# Mutating a minibinder against a mycobacterial amidinotransferase

A tryptophan on a loop is the most distinctive residue of this site on an amidinotransferase from Mycobacteriaceae. The site also includes an arginine, a tyrosine and several small nonpolar side chains, and a helical minibinder of 74 residues is modelled against it.

Target sequence: MPDAAPAPGTAVSPARTAVSPARTAVSPARTAVSPARTATNRHYAMTAPEFFTVEYAINPWMDTTAPVDTALALSQWDALRRVYADLGHTVDLVTPRTGLPDMVYAANGGFLLGDTAVVARFAYPQRASEADAYAEWMTAAGYRTVFTDHINEGQGDLLLVGSNLLAGYGFRTDRRAHGEIAAATGLDVTSLELVDPRFYHLDTALAVLDDSTIAYYAPAFSDDARRRIGELFGDAIEVGSADAYVLGLNVVSDGRHVVMPAAATGFADQLRRAGFEPIGVDLSELLKGGGSVKCCTLERYP

Starting binder: GKLSEKEKEELKKILLEYISDDESDFELFLEFIEENRKFYEKAKKVIRKNPRYKPFLFQGMKQDFEQYKKRKRQ

Backbone model:
């Protein structure tokens, strides 16, 4: 965000004179200048879909009769990883395990902040042993692991916006886990109720674009959750159903570049108007398990 | 808006393949599409560009149609 302002932390009034405030006479929102967006280098963990299959159905998008093309899934996943590398981000690899087909959805492995890792506790027994695999990786990576008594499905339901942790519940993460995560991280937590089972994780219904900007699909949320979102994010982008139904909100942003499902073209247009740079990827083979870009990306928050 | 006969033929195939096993839902499905024309037209554009998204968009439409049917039953 280039401005003519002097050194950081100094506010320079653009018009000290009382003659004309024309520079401050902002036209209607259509003519408002989009804020300049600043990318930062990110640190991710990802798990290759080596053993990915749809052998159970624990979300509405899964169909056990639809085979997975493993070579295509690997190619799509690797293309995502290369986008991150091209943007200057680091990607650590978690080893996939036979018998755990959903490990590719690494975001569910936990919530990582500083030197602390809150390990996931999965709602369904089919994913339960993924917690052990991610905890082993977290320990090897130098994290102090924390376990919750109540179900938490990691960054699927736990999204950091600046210093505010947005925490979903209603389908997977237990509301009671939000207090445990607040205690473990020291973050302020805003609990948001999900009400549509097609959007069973917060990260399918809400995208973090930078430290103060989000996008969301309002129908996925309770009235109270929508009110809380409106109070916190006056500039939030509301996404339509055609983009939401291709998991278009399941994105990863570095503050400027928004890596996202290529099929969410309406959302991409909205992002450009808001000053972001959408980068479309095709994860259609991975969508067969109910997850896309954010689901495949475990963010390591500093 | 009004659906052409070609559109109705296309929608009957969509109904039976993705939305409902019950062919008697067809007239109600046409009403649903008329009320949700913007979504349907956007979905067709997305699918035209990448047909791999067809099952996902139609799964969403199926669930919306089930809700629509429930509201109509009162």
């Amino acid at each position: 965000m280039p401005d003519a302002a002097p050194a950081p932390g100094t506010a320079v009034s653009p018009a000290r004179t009382a003659v004309s405030p024309a520079r401050t006479a902002v036209s209607p929102a259509r003519t408002a200048v989009s804020p300049a967006r600043t990318a930062t280098n990110r640190h991710y963990a990802m798990t290759a879909p080596e053993f990915f299959t749809v052998e159970y159905a624990i979300n509405p998008w899964m169909d056990t009769t639809a085979p997975v093309d493993t070579a295509l899934a690997l190619s799509q996943w690797d293309a995502l990883r290369r986008v991150y590398a091209d943007l200057g981000h680091t990607v650590d690899l978690v080893t996939p395990r036979t018998g755990l087909p959903d490990m590719v959805y690494a975001a569910n492995g936990g919530f990582l902040l500083g030197d602390t890792a809150v390990v996931a506790r999965f709602a369904y027994p089919q994913r339960a042993s993924e917690a052990d695999a991610y905890a082993e990786w977290m320990t090897a990576a130098g994290y102090r692991t924390v376990f919750t008594d109540h179900i938490n499905e990691g960054q699927g339901d736990l999204l950091l916006v600046g210093s505010n942790l947005l925490a979903g519940y209603g389908f997977r993460t237990d509301r009671r886990a939000h207090g445990e995560i607040a205690a473990a991280t020291g973050l302020d937590v805003t609990s948001l109720e999900l009400v549509d089972p097609r959007f069973y994780h917060l990260d399918t219904a809400l995208a973090v674009l930078d430290d103060s900007t989000i996008a969301y699909y309002a129908p996925a949320f309770s009235d109270d959750a929508r009110r809380r979102i409106g109070e916190l994010f006056g500039d939030a982008i509301e996404v339509g159903s055609a983009d939401a139904y291709v998991l278009g909100l399941n994105v990863v942003s570095d503050g400027r570049h928004v890596v996202m499902p290529a099929a969410a073209t309406g959302f991409a247009d909205q992002l450009r108007r808001a000053g972001f740079e959408p980068i479309g990827v095709d994860l259609s083979e991975l969508l067969k398990g109910g997850g896309s870009v954010k689901c495949c990306t475990l963010e390591r928050y500093p | 808006g009004k659906l052409s006969e070609k559109e109705k033929e296309e929608l009957k195939k969509i109904l039976l393949e993705y939305i409902s096993d019950d062919e008697s839902d067809f007239e109600l499905f046409l009403e649903f599409i008329e009320e949700n024309r913007k979504f349907y037209e956007k979905a067709k554009k997305v699918i035209r560009k990448n047909p791999r998204y067809k099952p996902f968009l139609f799964q969403g439409m199926k669930q919306d149609f089930e809700q629509y049917k429930k509201r109509k039953r009162q």

All structures and binding effects here come from computation, not from measurement. Each mutant is made from the best design so far, the incumbent, and compared with it. Mutations are always in the binder.

## Lysine in place of Tyr53, leucine in place of Met61

Would one anticipate this double mutant to bind less well than the starting design?

Prediction: Yes, far weaker binding is anticipated. In the binder's third helix, Tyr53 rests against target Val246, Ala263, Ser284 and Leu287, while Met61 only grazes target Tyr245. The mutant cannot be placed reliably. A charge probably suits Tyr53's largely nonpolar patch poorly, though the two mutations are not separated.

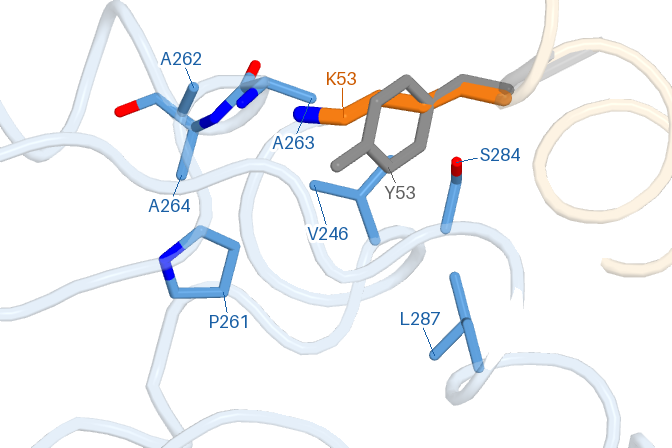
Lysine in place of Tyr53, overlaid on the earlier pose near target Val246, Ala263 and Leu287, with the old side chain gray, the new orange and target residues blue. Dashes in these pictures mark polar contacts in a single prediction; the text counts only contacts that most of the models share.

## Isoleucine in place of Val46, methionine in place of Gln59

Which binds more strongly, this mutant or the incumbent?

Prediction: The mutant appears far stronger and becomes the incumbent. Gln59, in the third helix, lies against target Trp61; methionine keeps that contact and adds target Arg198. Its flexible, nonpolar chain plausibly suits the indole ring and the arginine's hydrocarbon stem. In the second helix, Val46 brushes target Ala263, and isoleucine also brushes Ala242 and Val246. This mutant alone cannot divide the credit.

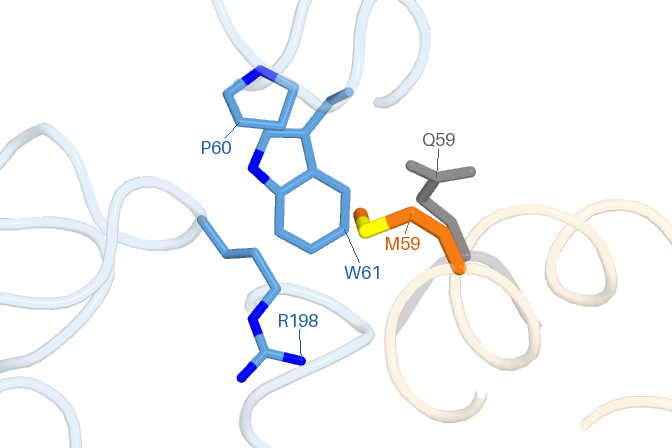
Methionine in place of Gln59, beside target Pro60, Trp61 and Arg198.

## Glycine in place of Gln63

Does glycine here disrupt association with the target?

Prediction: No, association is about the same, and the incumbent stays. Gln63, in the third helix, leans on target Arg198, which glycine hardly reaches. That contact seems to contribute little.

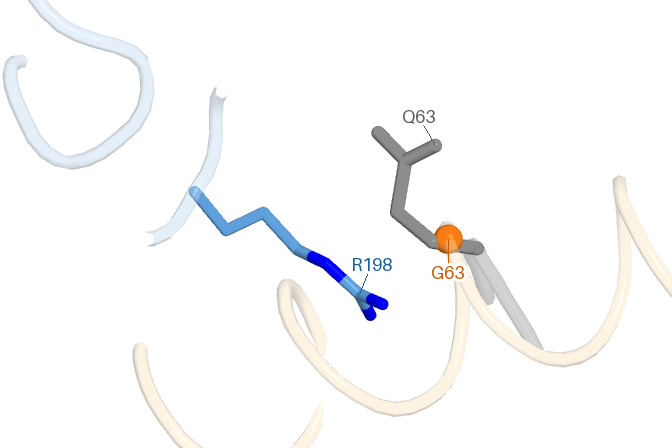
Glycine in place of Gln63, beside target Arg198.

## Aspartate in place of Lys38

Say aspartate replaces this lysine. Gain, loss, or no real change in binding?

Prediction: Gain, and Asp38 is carried forward. Neither residue makes a lasting contact with the target from this second-helix position, so the contacts do not explain why reversing the charge helps.

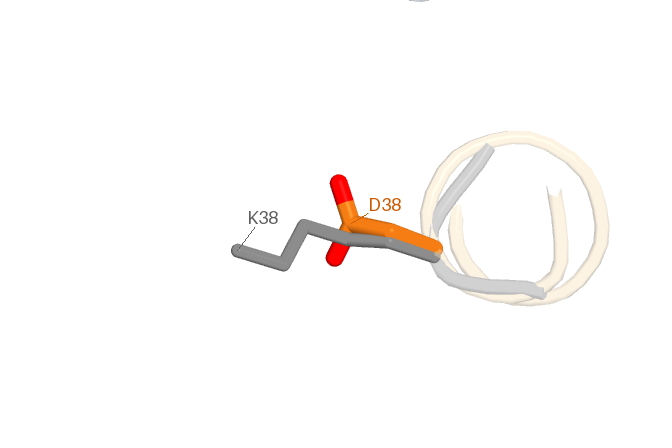
Aspartate in place of Lys38, with no target residue near enough to draw.

## Methionine in place of Phe56

How does methionine here change affinity?

Prediction: It probably lowers it, so Phe56 stays. From the third helix, the ring meets target Trp61, Leu287 and Lys288. Methionine trades Lys288 for target Val246 and Leu247. Elsewhere, binder Asn50 loses its hydrogen bond to target Asp282, and binder Tyr53 parts from target Ser284. The cost may lie in these neighboring changes.

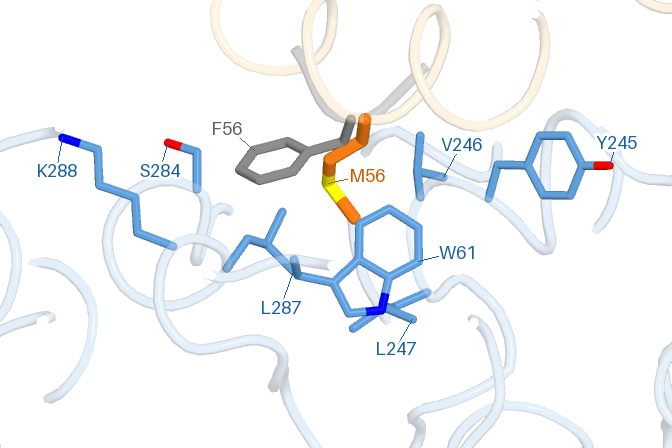
Methionine in place of Phe56, among target Trp61, Val246, Leu247 and Leu287.

## Valine in place of both Phe56 and Asp64

In which direction, if any, does binding move with these two valines?

Prediction: Sharply downward, and neither is kept. Besides Phe56's ring, the third helix gives up Asp64, which forms a salt bridge with target Arg198 and both touches and hydrogen-bonds to target Tyr245. Valine's side chain can make neither polar link. No dependable bound arrangement emerges, and either mutation could be responsible.

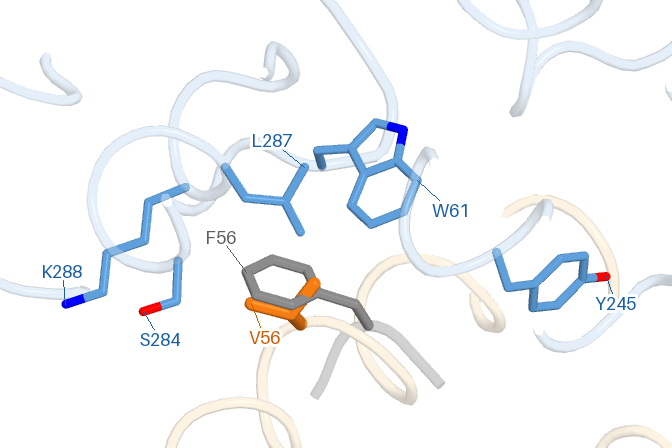
Valine in place of Phe56, near target Trp61, Leu287 and Lys288.

## Tyrosine in place of Phe39

Would one expect the tyrosine mutant to bind less well than the incumbent?

Prediction: Yes, weaker binding is expected, and Phe39 remains. Either ring, projecting from the second helix, sits against target Ser241, Ala242 and Tyr245. The unchanged contacts offer no explanation, although partly burying the added hydroxyl could be costly.

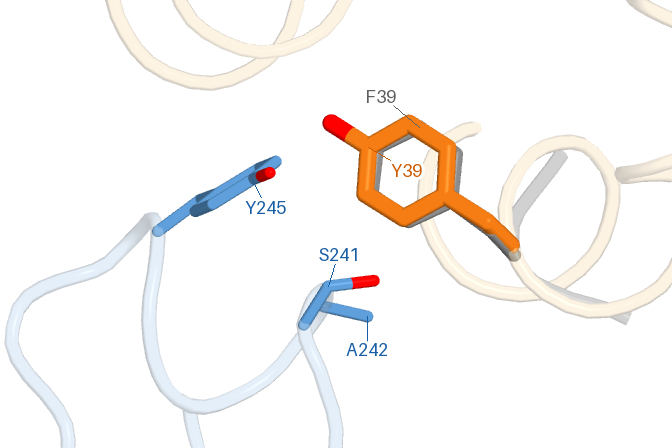
Tyrosine in place of Phe39, beside target Ser241, Ala242 and Tyr245.

## Phenylalanine in place of Asn50

Rank this mutant against the incumbent: which binds more strongly?

Prediction: The mutant appears stronger and takes over as incumbent. Asn50, in the loop between the second and third helices, hydrogen-bonds to target Asp282. Phenylalanine instead covers target Ala262 and Ala263, and burying these small nonpolar residues may outweigh the lost bond. Binder Ile46 and Leu57 also settle onto target Ala242 as binder Lys42 leaves it.

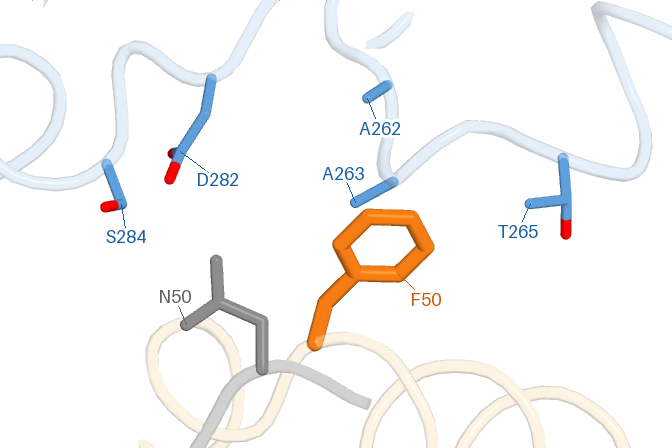
Phenylalanine in place of Asn50, near target Ala262, Ala263 and Asp282.

## Tryptophan in place of Leu57

Does tryptophan here disrupt association?

Prediction: Yes, severely, so Leu57 is retained. This third-helix leucine nestles against target Ala242 and Val246. Tryptophan keeps both and hydrogen-bonds to the Ala242 backbone. Binder Lys42 regains target Ala242, and binder Arg52 gains contact with target Leu72 and a salt bridge to target Asp282. Added contacts do not account for a loss; the bulky ring may fit this space poorly.

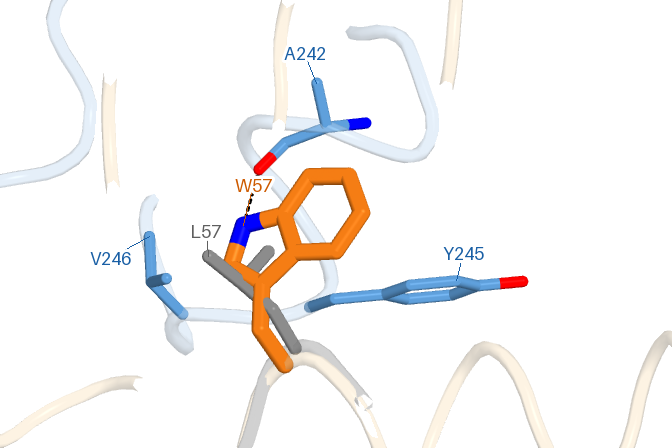
Tryptophan in place of Leu57, beside target Ala242, Tyr245 and Val246.

## Tyrosine in place of Phe50, glutamate in place of Gln63

Say both mutations enter the binder. Gain, loss, or no real change?

Prediction: No real change, and neither is adopted. Tyrosine covers target Ala262 and Ala263 as phenylalanine does. Glutamate stays against target Arg198 but lacks glutamine's hydrogen bond to it. Both positions seem tolerant, unless opposite effects cancel.

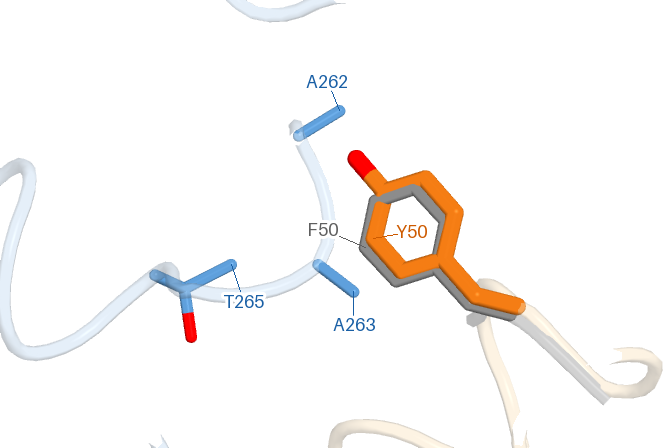
Tyrosine in place of Phe50, near target Ala262, Ala263 and Thr265.

## Arginine in place of Leu57

How does arginine here change affinity?

Prediction: It probably lowers it greatly, and the incumbent stands. Modelling finds no convincing placement for the mutant. Leucine's partners, target Ala242 and Val246, have nonpolar side chains that presumably accommodate a long, charged residue badly.

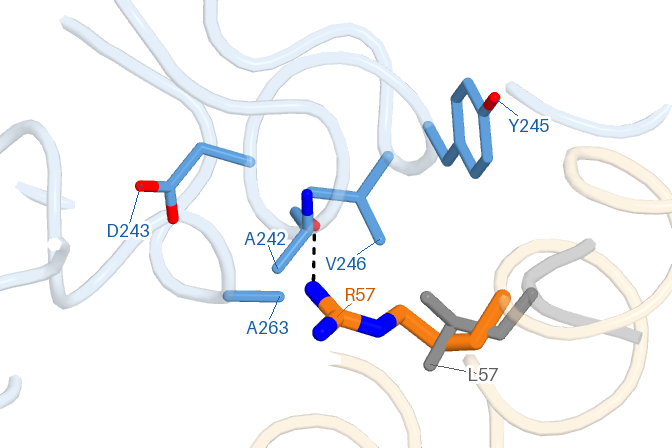
Arginine in place of Leu57, near target Ala242, Asp243 and Val246.

## Valine in place of Ile46

Which way does binding move when valine returns?

Prediction: Neither way to any real degree, so Ile46 stays. Isoleucine contacts target Ala242, whereas valine contacts target Ala263. Their equivalence suggests that Met59 supplies most of the predicted gain of the mutant that pairs it with Ile46.

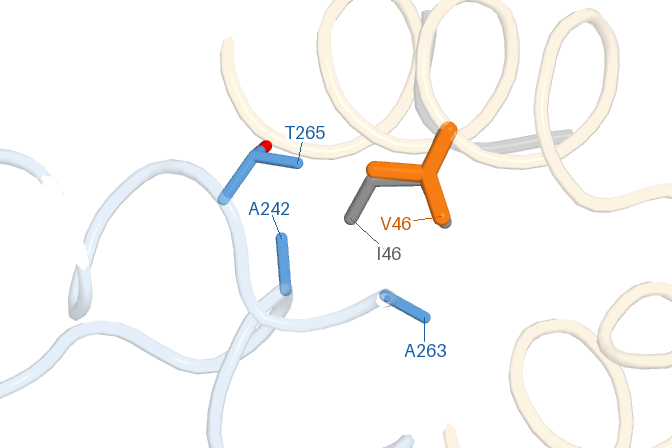
Valine in place of Ile46, near target Ala242, Ala263 and Thr265.

## Aspartate in place of Phe56

Would one anticipate weaker binding from the aspartate mutant?

Prediction: Yes, far weaker binding is anticipated, and the mutation is dropped. Aspartate keeps target Trp61 but loses Leu287 and Lys288. Binder Arg52 also stops resting on target Ser284 and forms a salt bridge with target Asp282. Shielding a carboxylate from water beside the tryptophan is a plausible penalty.

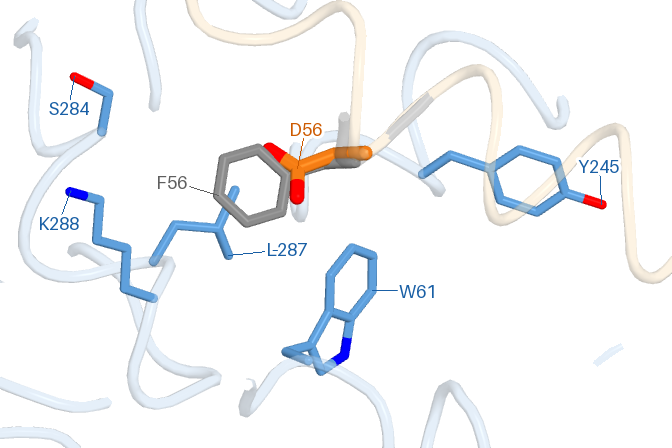
Aspartate in place of Phe56, near target Trp61, Leu287 and Lys288.

## Tryptophan in place of Tyr53

Which binds more strongly, the tryptophan mutant or the incumbent?

Prediction: The incumbent, by a wide margin, so it stays. Both rings touch target Val246, Ala263, Ser284 and Leu287, and in the mutant binder Phe50 also reaches target Thr265. The contacts leave the loss unexplained, but tyrosine's size and shape may match this patch more closely.

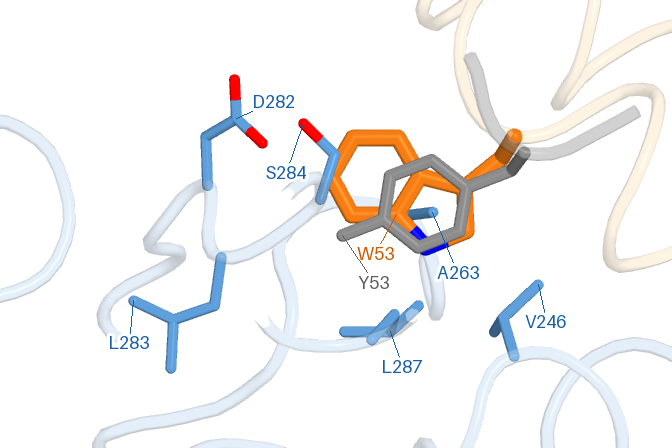
Tryptophan in place of Tyr53, among target Val246, Ala263, Ser284 and Leu287.

## Asparagine in place of Phe56

Does asparagine here disrupt association?

Prediction: No, association is essentially unaffected, though Phe56 is kept. Asparagine holds target Trp61 and Leu287 and loses only Lys288. An aromatic ring therefore seems unnecessary. Unlike aspartate, asparagine is neutral, and unlike both aspartate and methionine, it leaves the binder's other contacts intact, which may explain the difference.

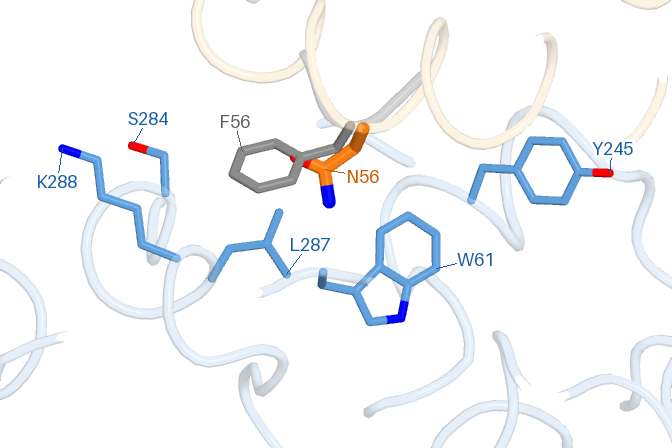
Asparagine in place of Phe56, near target Trp61, Leu287 and Lys288.

## Isoleucine in place of Leu57, proline in place of Gly60

Say the third helix takes both mutations. Gain, loss, or no real change?

Prediction: No real change, and the incumbent remains. Isoleucine keeps target Val246, while target Ala242 passes to binder Lys42. Proline, often disruptive in helices, preserves glycine's backbone hydrogen bond to target Arg198 and picks up the packing against target Tyr245 that binder Asp64 loses. Binder Gln63 moves its hydrogen bond from target Arg198 to Asp196. These exchanges may balance out.

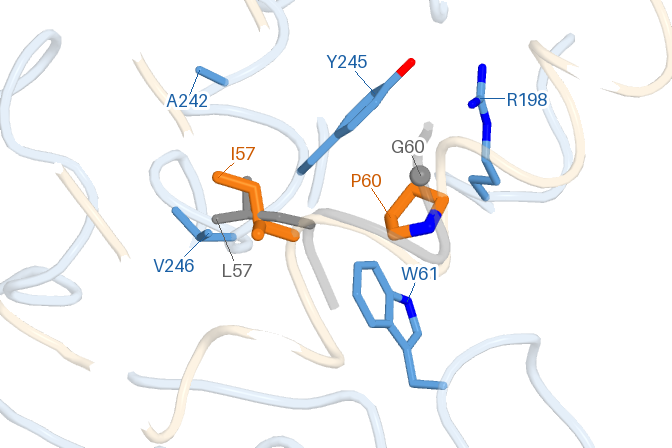
Isoleucine in place of Leu57 and proline in place of Gly60, near target Arg198, Ala242, Tyr245 and Val246.

## What the target asks of a binder

The best design carries Asp38, Ile46, Phe50 and Met59, and is predicted to bind far better than the start, with a confidently modelled interface.

Final binder: GKLSEKEKEELKKILLEYISDDESDFELFLEFIEENRDFYEKAKKIIRKFPRYKPFLFMGMKQDFEQYKKRKRQ

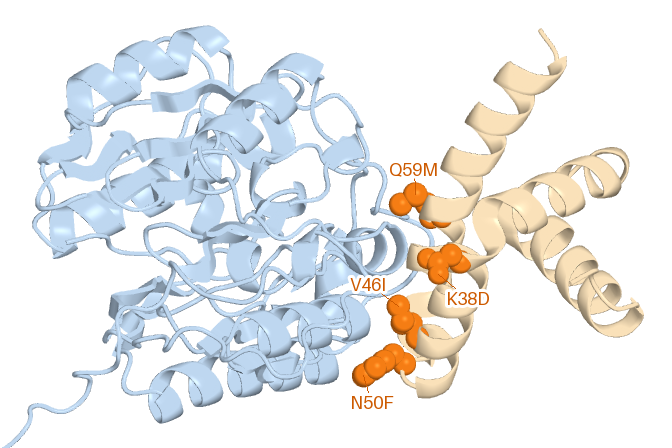
The final complex, with the target pale blue, the binder pale orange and side chains that differ from the start as orange spheres.

The predictions favor closely fitted, largely nonpolar cover around target Ala242, Val246 and Ala263: phenylalanine at binder position 39, tyrosine at 53, a leucine-sized chain at 57 and an aromatic ring at 50. Around target Trp61, they favor methionine at 59 and phenylalanine or asparagine at 56. Binder Asp64 and the backbone at 60 supply polar links to target Arg198, though neither is tested alone. Aspartate is favored at 38 for no evident reason, while 46 and 63 tolerate the changes tried.

The predictions argue against tryptophan at 53 or 57, arginine at 57, aspartate or methionine at 56, tyrosine at 39 and probably lysine at 53. On this surface, the fit of a side chain appears to matter more than how many residues it touches.